The starting design was a 117-residue nanobody, modelled against a patch of loops and helices on bacterial thioredoxin, which it touched with all three CDR loops and part of its framework. None of the binders described here was made or assayed; their structures and binding outcomes are all predictions.

Target sequence: MAKIELTKENFAQEVLQSDKPVLIDFWASWCGPCKMLSPVIDQLAEEAVDFKVASVDTEDQMDLAVSHNITSIPCLVVYKDGKEVNRSVGFIPKEKILELVNA

Starting design: QVQLQESGGGLVQAGGSLRLSCAASGSNFIIKPAGWYRQAPGKQRELVAVIRSGRTKYADSVKGRFTISRDNAKNTVYLQMDSLRPEDTAVYYCNAWIDRGDGILYWGQGTQVTVSS

Folding the sequences together gives this model.
């Protein structure tokens, strides 16, 4: 499954109206730890069956980052049933990300 | 550490203009995307304008009247506000992502803009 690029315009459809949990990676291309996390996020997107994997480029979508109170990147946010249920700041390994999604 | 400081607010009559500045101070760094937000008394903070890499985005309520720009040599972001209305009365905050190898979002302390009818 391809990783979903989120914008202000598609956020409601892809996240709020999703019938699956959504893992969201808030990131930027100049952010070193974000670049370390990116291959892990891409692997999860390819492998995931029971949840969606999405990303927010905070350079392009600053208002999404601000509305989610994202003050440090990378930041992983999990939505379920239209509501944020978990988040984690900083790099974490794949196993911890799966725990974040399934909690 | 990095600090953002807004200036240029004040009292102005409807139809007038103000130019806000947001200066970043501190160690060597590069300002990434930056924005202006505003908060009127008793209301939620709202987006006014965002600038990144020469691209801009504006709230519908200010399009055509406000212009965001920046001067990277001075580490300063500007908001030119023309054709001001009483509804523009608010505290204006700047924010910016600062590239020092990590990604931290900084906010200024705010500057009051009051537009009299």
């Amino acid at each position: 499954m391809a990783k979903i690029e989120l914008t202000k315009e598609n956020f409601a459809q892809e996240v709020l109206q999703s019938d699956k949990p959504v893992l969201i990676d808030f990131w930027a291309s100049w952010c070193g730890p974000c670049k370390m996390l990116s291959p892990v996020i891409d692997q999860l997107a390819e492998e995931a069956v029971d949840f969606k994997v999405a990303s927010v480029d905070t350079e392009d979508q600053m208002d999404l980052a601000v509305s989610h109170n994202i003050t440090s990147i990378p930041c992983l946010v999990v939505y379920k049933d239209g509501k944020e249920v978990n988040r984690s700041v900083g790099f974490i390994p794949k196993e911890k990300i799966l725990e974040l999604v399934n909690a | 550490q990095v600090q953002l400081q807004e200036s240029g607010g004040g009292l102005v009559q409807a139809g007038g203009s103000l130019r806000l500045s947001c200066a970043a101070s501190g160690s060597n760094f590069i300002i990434k995307p930056a924005g202006w937000y505003r908060q009127a008394p008793g209301k939620q903070r709202e987006l006014v304008a965002v600038i990144r890499s020469g691209r801009t985005k504006y709230a519908d309520s200010v399009k055509g009247r406000f212009t965001i720009s920046r001067d990277n040599a001075k580490n300063t972001v500007y908001l030119q506000m023309d054709s001001l209305r009483p509804e523009d009365t608010a505290v204006y905050y700047c924010n910016a992502w600062i590239d020092r190898g990590d990604g931290i979002l900084y906010w200024g302390q705010g500057t009051q803009v009051t537009v009299s009818s």

Residues are numbered sequentially along each chain, not by an antibody scheme. In CDR1, K32 lay against target W30 and P33 against target E59. In CDR2, V50 met target M62, while R52 formed salt bridges with target E59 and D60 and a hydrogen bond to the E59 backbone. In CDR3, W97 nestled among target W30, T58, I70 and I73, D99 also touched W30, and G103 and L105 made backbone-to-backbone hydrogen bonds with target I73 and T71, respectively. From the framework, Y37 and W107 rested on target V66, and L47 on target D63.

The first mutant, P33F in CDR1, was computed to bind more weakly than the starting design. Where proline had touched only target E59, phenylalanine also reached T58 and M62, and binder W97 gained contact with M62. More contact did not mean a better fit, perhaps because the ring was too bulky for the space.

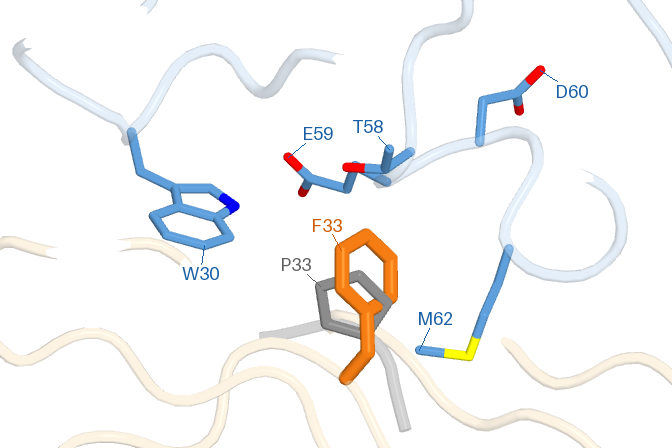
Close-up of P33F, with the old side chain in gray, the new one in orange, and target W30, T58, E59, D60 and M62 in blue. Only one of the repeated predictions is pictured each time, with dashes for its possible hydrogen bonds; the text follows the consensus of the predictions, so the two can differ.

The thing to know about K32P, also in CDR1, is that it greatly weakened the predicted interaction. Lysine had lain against target W30, whereas the mutant could not be placed reliably on the target. Proline has no long side chain to lay across an aromatic ring and also restricts the backbone, and either could have mattered.

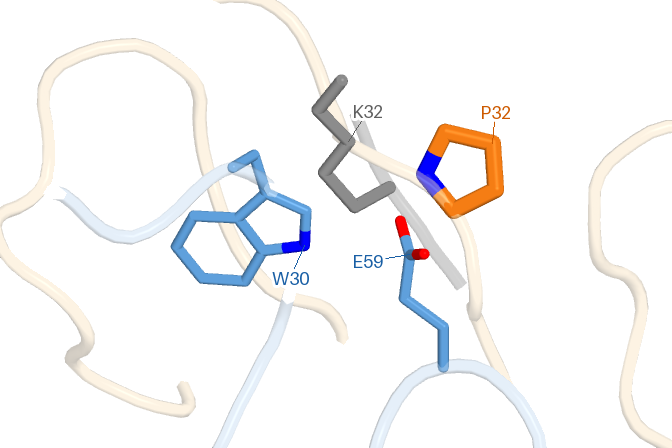
K32P, shown with target W30 and E59.

One would expect the CDR2 mutant R55N to bind about as tightly as the starting design. Neither arginine nor asparagine kept up a contact with the target, which probably explains why losing the charge mattered so little. The mutation was not kept.

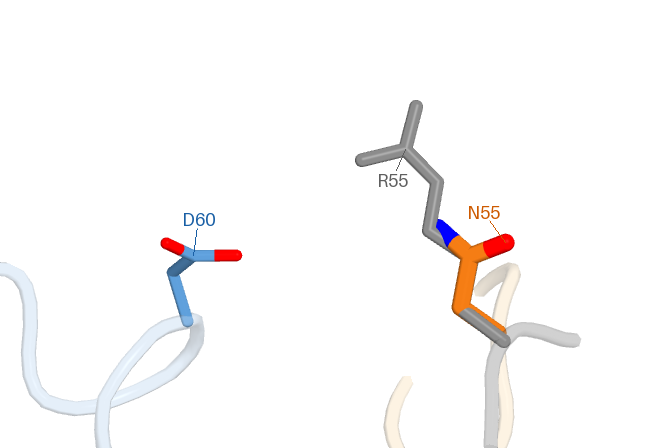
R55N, shown with target D60.

The short version for P33R: much worse predicted binding. The proline's contact with target E59 gave way to a model with no dependable binding position. Arginine might look like a natural partner for that glutamate, but its size may have outweighed any attraction.

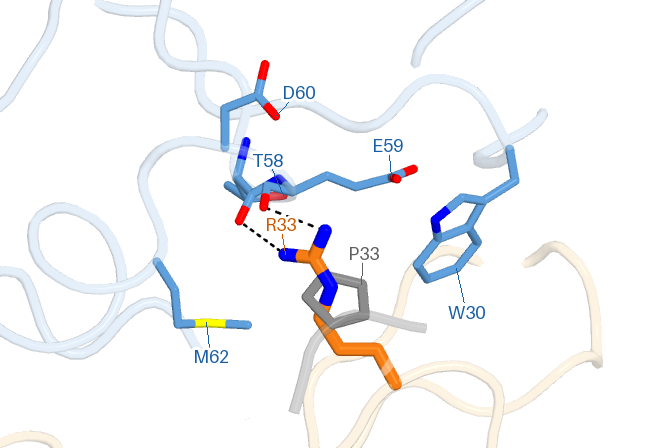
P33R, shown with target W30, T58, E59, D60 and M62.

Between the starting design and the CDR2 mutant V50F, the better predicted binder was the starting design. Valine had sat against target M62, and with phenylalanine the binder's placement became uncertain. Both side chains are hydrophobic and chemically suit methionine, so size or shape was the more likely problem.

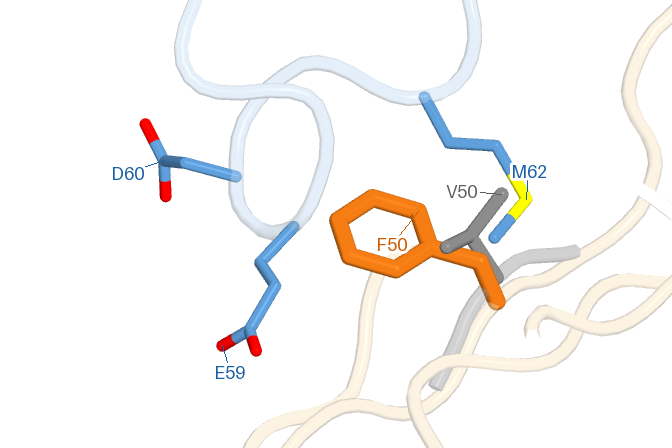
V50F, shown with target E59, D60 and M62.

With G103F in CDR3, the modelled interaction suffered badly. Glycine had hydrogen-bonded to the backbone of target I73, and the mutant found no convincing arrangement. Such a bond draws the main chains close together, which may leave little room for a ring.

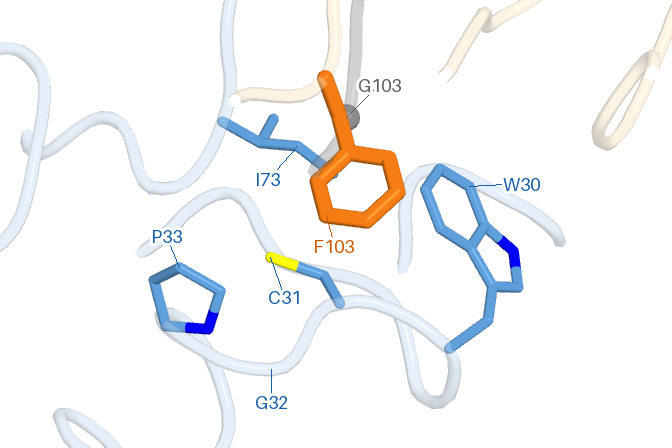
G103F, shown with target W30, C31, G32, P33 and I73.

For P33N, the computation gave weaker binding than for the starting design. Asparagine replaced the proline's packing against target E59 with a hydrogen bond to its backbone, and both it and binder W97 touched target M62. The new bond may not have repaid the cost of fitting an amide into a tight space and stripping away its water.

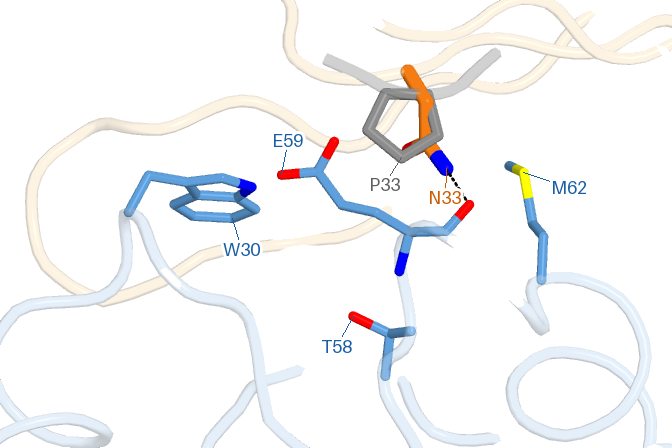
P33N, shown with target W30, T58, E59 and M62.

The main point about I104G in CDR3 is that it sharply weakened predicted binding. Isoleucine had only grazed target T71, yet without it the binder had no well-defined position. Its neighbours G103 and L105 both bonded to the target's backbone, so another glycine may have made this stretch too flexible.

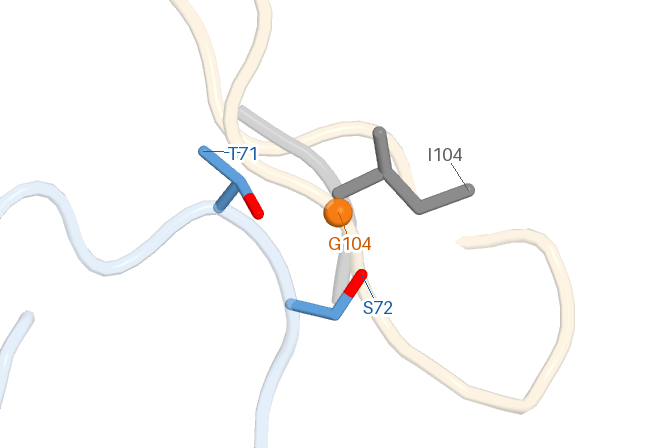
I104G, shown with target T71 and S72.

The P33A mutant would be expected to bind more tightly than the starting design. Alanine kept the contact with target E59, which binder K32 now also reached, while binder W97 gained a hydrogen bond to the backbone of target T58 and contact with M62. Binder L47 left target D63, and binder R52 lost its bond to the E59 backbone. The small side chain plausibly let the surrounding residues settle better. This became the best design so far, and P33A was carried forward.

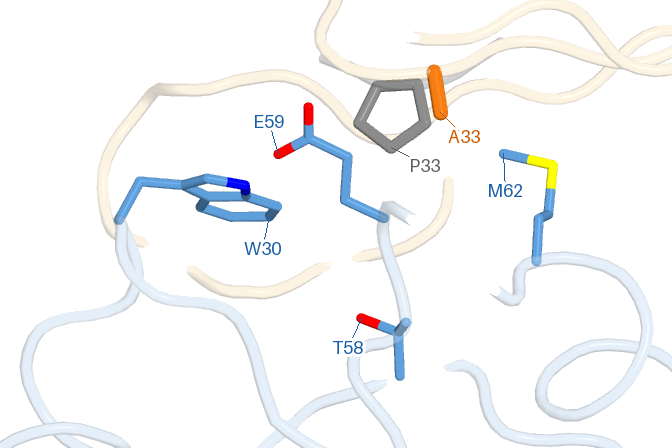
P33A, shown with target W30, T58, E59 and M62.

In brief, G103L was predicted to bind worse than the P33A design. Leucine touched target W30, C31 and I73, but a backbone hydrogen bond to target S72 replaced the one to I73, and the whole binder shifted. Its A33 moved from target E59 to W30, and its Y37 from target V66 to M62. Making room for leucine apparently cost more than the new contacts returned.

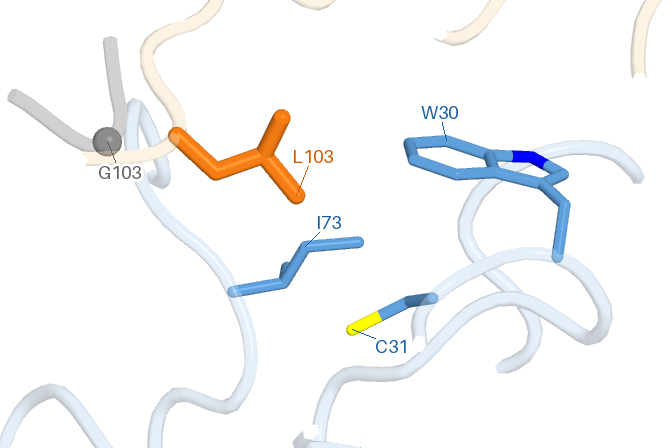
G103L, with the old binder laid onto the new pose, beside target W30, C31 and I73.

Of the best design so far and its I104R mutant, the better predicted binder was the mutant, by a wide margin. Arginine only brushed target T71 and S72, much as isoleucine had brushed T71. Binder W97 traded target M62 for T71, and binder K32 left target E59. These small changes do not explain so large a gain. I104R joined P33A in the new best design so far.

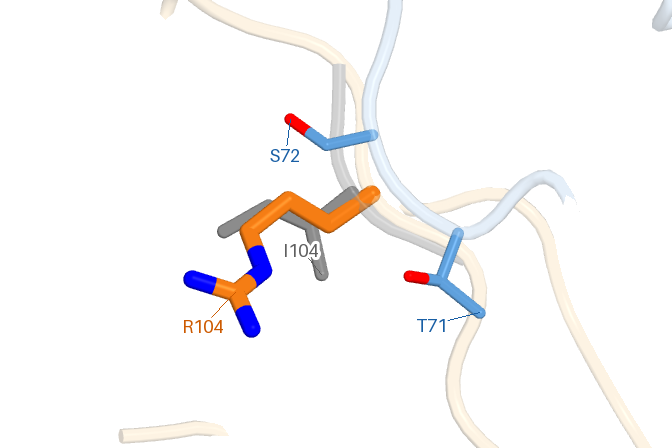
I104R, shown with target T71 and S72.

The predicted interaction of the CDR3 mutant G101V with the target suffered heavily. Glycine had lightly touched target G32 and P33, and valine retained only the latter contact. Binder Y37 lost a hydrogen bond to target D63, and binder W97 switched from target T71 back to M62. The loop may need a backbone shape here that glycine adopts more easily.

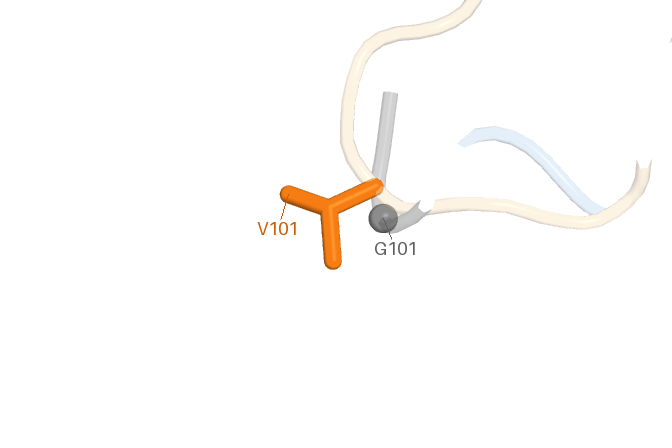
G101V, with no target residue close enough to be drawn.

G101D was computed to bind far more weakly than the best design so far. Aspartate likewise grazed only target P33, the bond from binder Y37 to target D63 disappeared, and binder D99 left target W30. Binder K57 also came near the like charge of target K8. Similar losses with a hydrophobic and an acidic residue suggest that giving up glycine was itself the trouble.

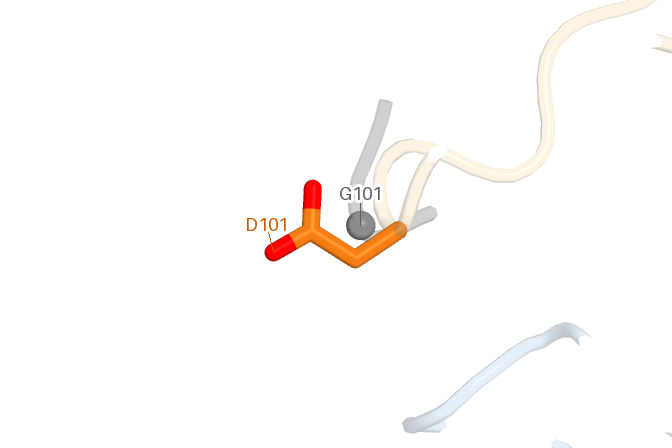
G101D, with no target residue near enough to appear.

What matters about G103L, tried again with R104 now present, is that it greatly weakened the modelled interaction. Leucine lay against target W30 and I73, and the backbone bond again moved from target I73 to S72. As the binder shifted, its Y37 lost target D63 and V66, and its R52 no longer rested on target D60. The same kind of displacement in both backgrounds points to leucine as the cause.

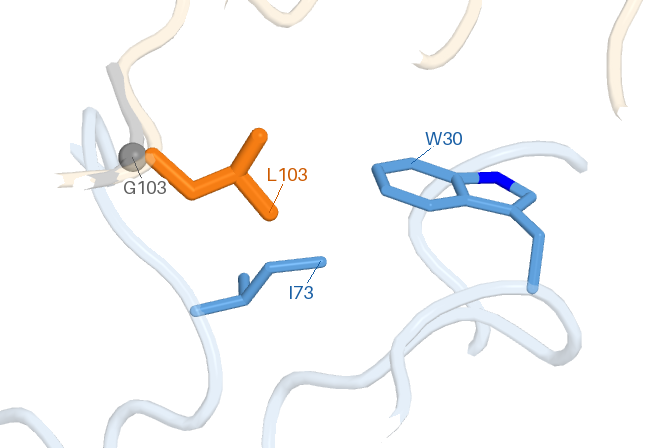
G103L beside target W30 and I73, with the old binder laid onto the new pose.

One would expect G103D to bind much more weakly than the best design so far. Aspartate preserved the backbone bond to target I73 and touched C31 and I73. Binder Y37 lost its bond to target D63, while binder K57 gained a salt bridge there but approached target K8. Keeping the backbone bond was evidently not enough, and a charged group may have been costly in these close, largely nonpolar surroundings.

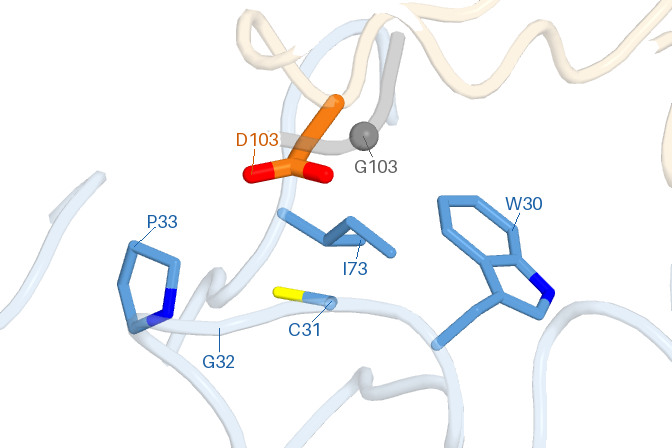
G103D, shown with target W30, C31, G32, P33 and I73.

The short version for A33L in CDR1: far worse predicted binding. Alanine by now only skimmed target E59 and M62, and leucine pressed against both. However, binder S53 lost a hydrogen bond to E59, and binder W97 lost its packing and hydrogen bond with target T58. Bulk at this position seemed to come at the expense of other contacts.

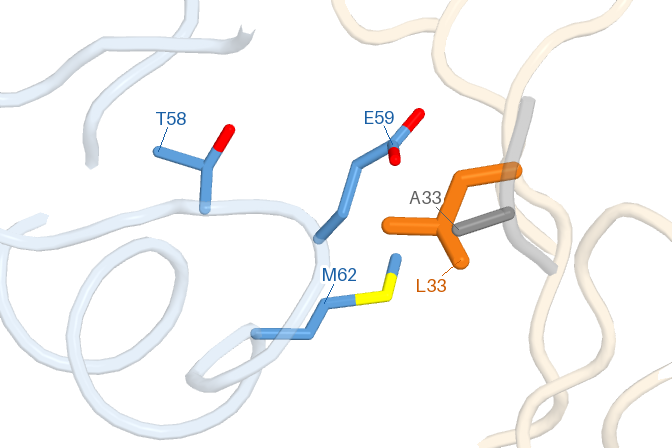
A33L, shown with target T58, E59 and M62.

Between the best design so far and its K32R mutant, the prediction favored the mutant. Arginine lay against target W30 as lysine had, and binder W97 and L105 both gained contact with target M62. Its flat, positively charged guanidinium group can stack on a tryptophan ring, which may account for the advantage. K32R was carried forward with P33A and I104R.

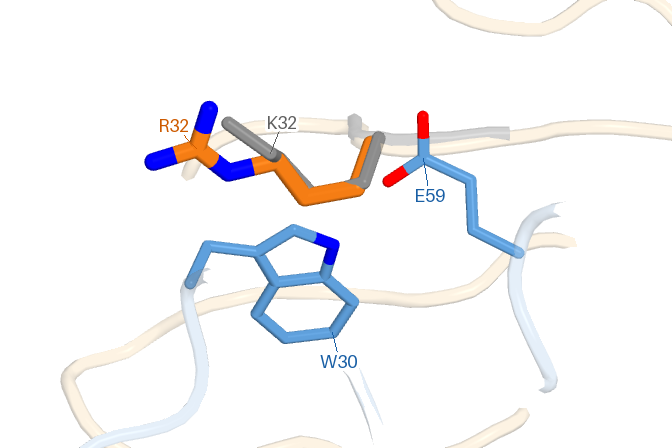
K32R, shown with target W30 and E59.

With R32L, the predicted interaction suffered severely. Arginine had rested on target W30, but the leucine mutant could not be positioned with any certainty. Hydrophobicity alone appeared insufficient beside this ring, consistent with a preference for a long, positively charged side chain.

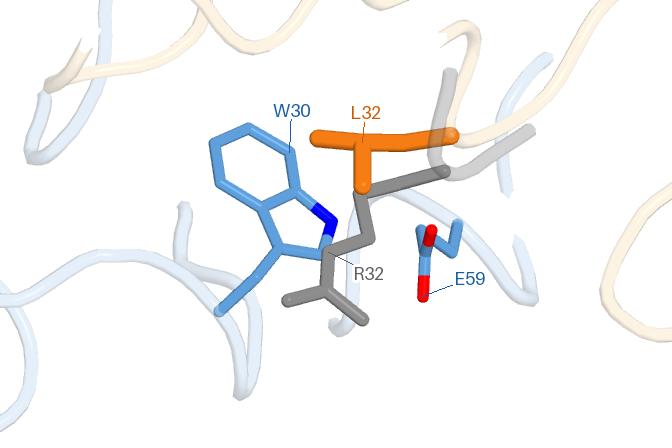
R32L, shown with target W30 and E59.

For D99R in CDR3, the computed binding was much weaker than for the best design so far. Arginine touched target W30 as aspartate had, but binder G101 lost a backbone hydrogen bond with target G32, and binder L105 left target M62. The longer, oppositely charged side chain may have disturbed the loop or repelled binder R32, which shared W30.

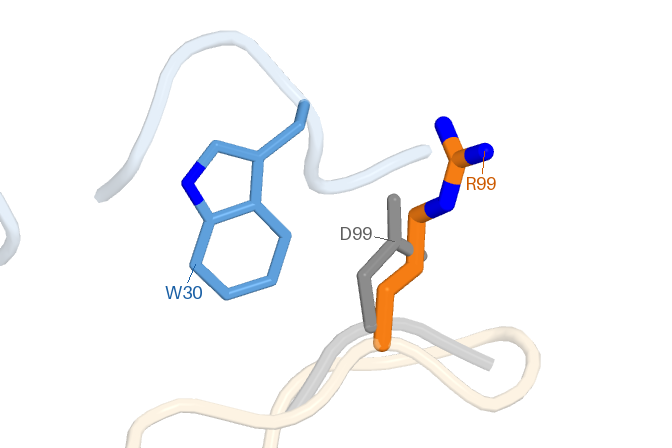
D99R, shown with target W30.

The best design overall carried K32R, P33A and I104R. Its interface was modelled with confidence, and it was predicted to bind far better than the starting design.

Final design: QVQLQESGGGLVQAGGSLRLSCAASGSNFIIRAAGWYRQAPGKQRELVAVIRSGRTKYADSVKGRFTISRDNAKNTVYLQMDSLRPEDTAVYYCNAWIDRGDGRLYWGQGTQVTVSS

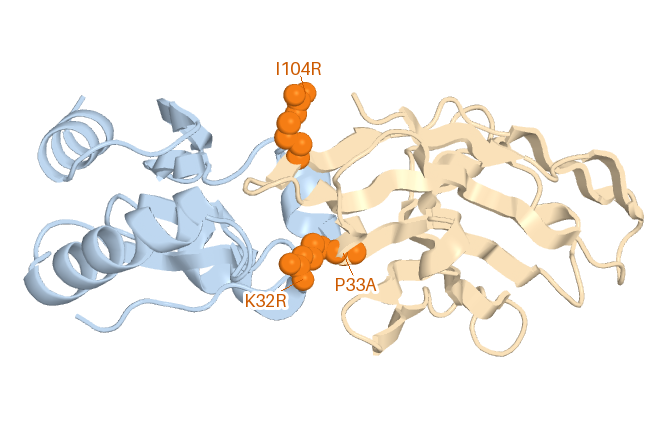
The whole final complex, with the target in pale blue, the binder in pale orange, and the side chains that differ from the start as orange spheres.

Against this target, the predictions favor a CDR3 that pairs closely with the target's backbone, with binder G101, G103 and L105 bonding to target G32, I73 and T71, respectively. They favor glycine at binder positions 101 and 103, aspartate over arginine at 99, and arginine at 104, which lay against target S72 in the final model. In CDR1, they favor a long, positive side chain at 32, preferably arginine, against target W30, and a small alanine at 33 beside target E59. In CDR2, compact valine at 50 suited target M62 better than phenylalanine.

Much of the remaining interface rested on binder W97, set among target W30, T58, M62, I70, T71 and I73. Around it, binder R52, S53 and Y37 supplied polar partners for target D60, E59 and D63, and the binder's aromatic Y37 and W107 covered target V66. These positions were never mutated, so the case for keeping them rests on their contacts alone. The predictions argue against larger residues at binder positions 33 and 50, proline or leucine at 32, glycine at 104, and adding a side chain at 101 or 103, even when it seems to offer new contacts.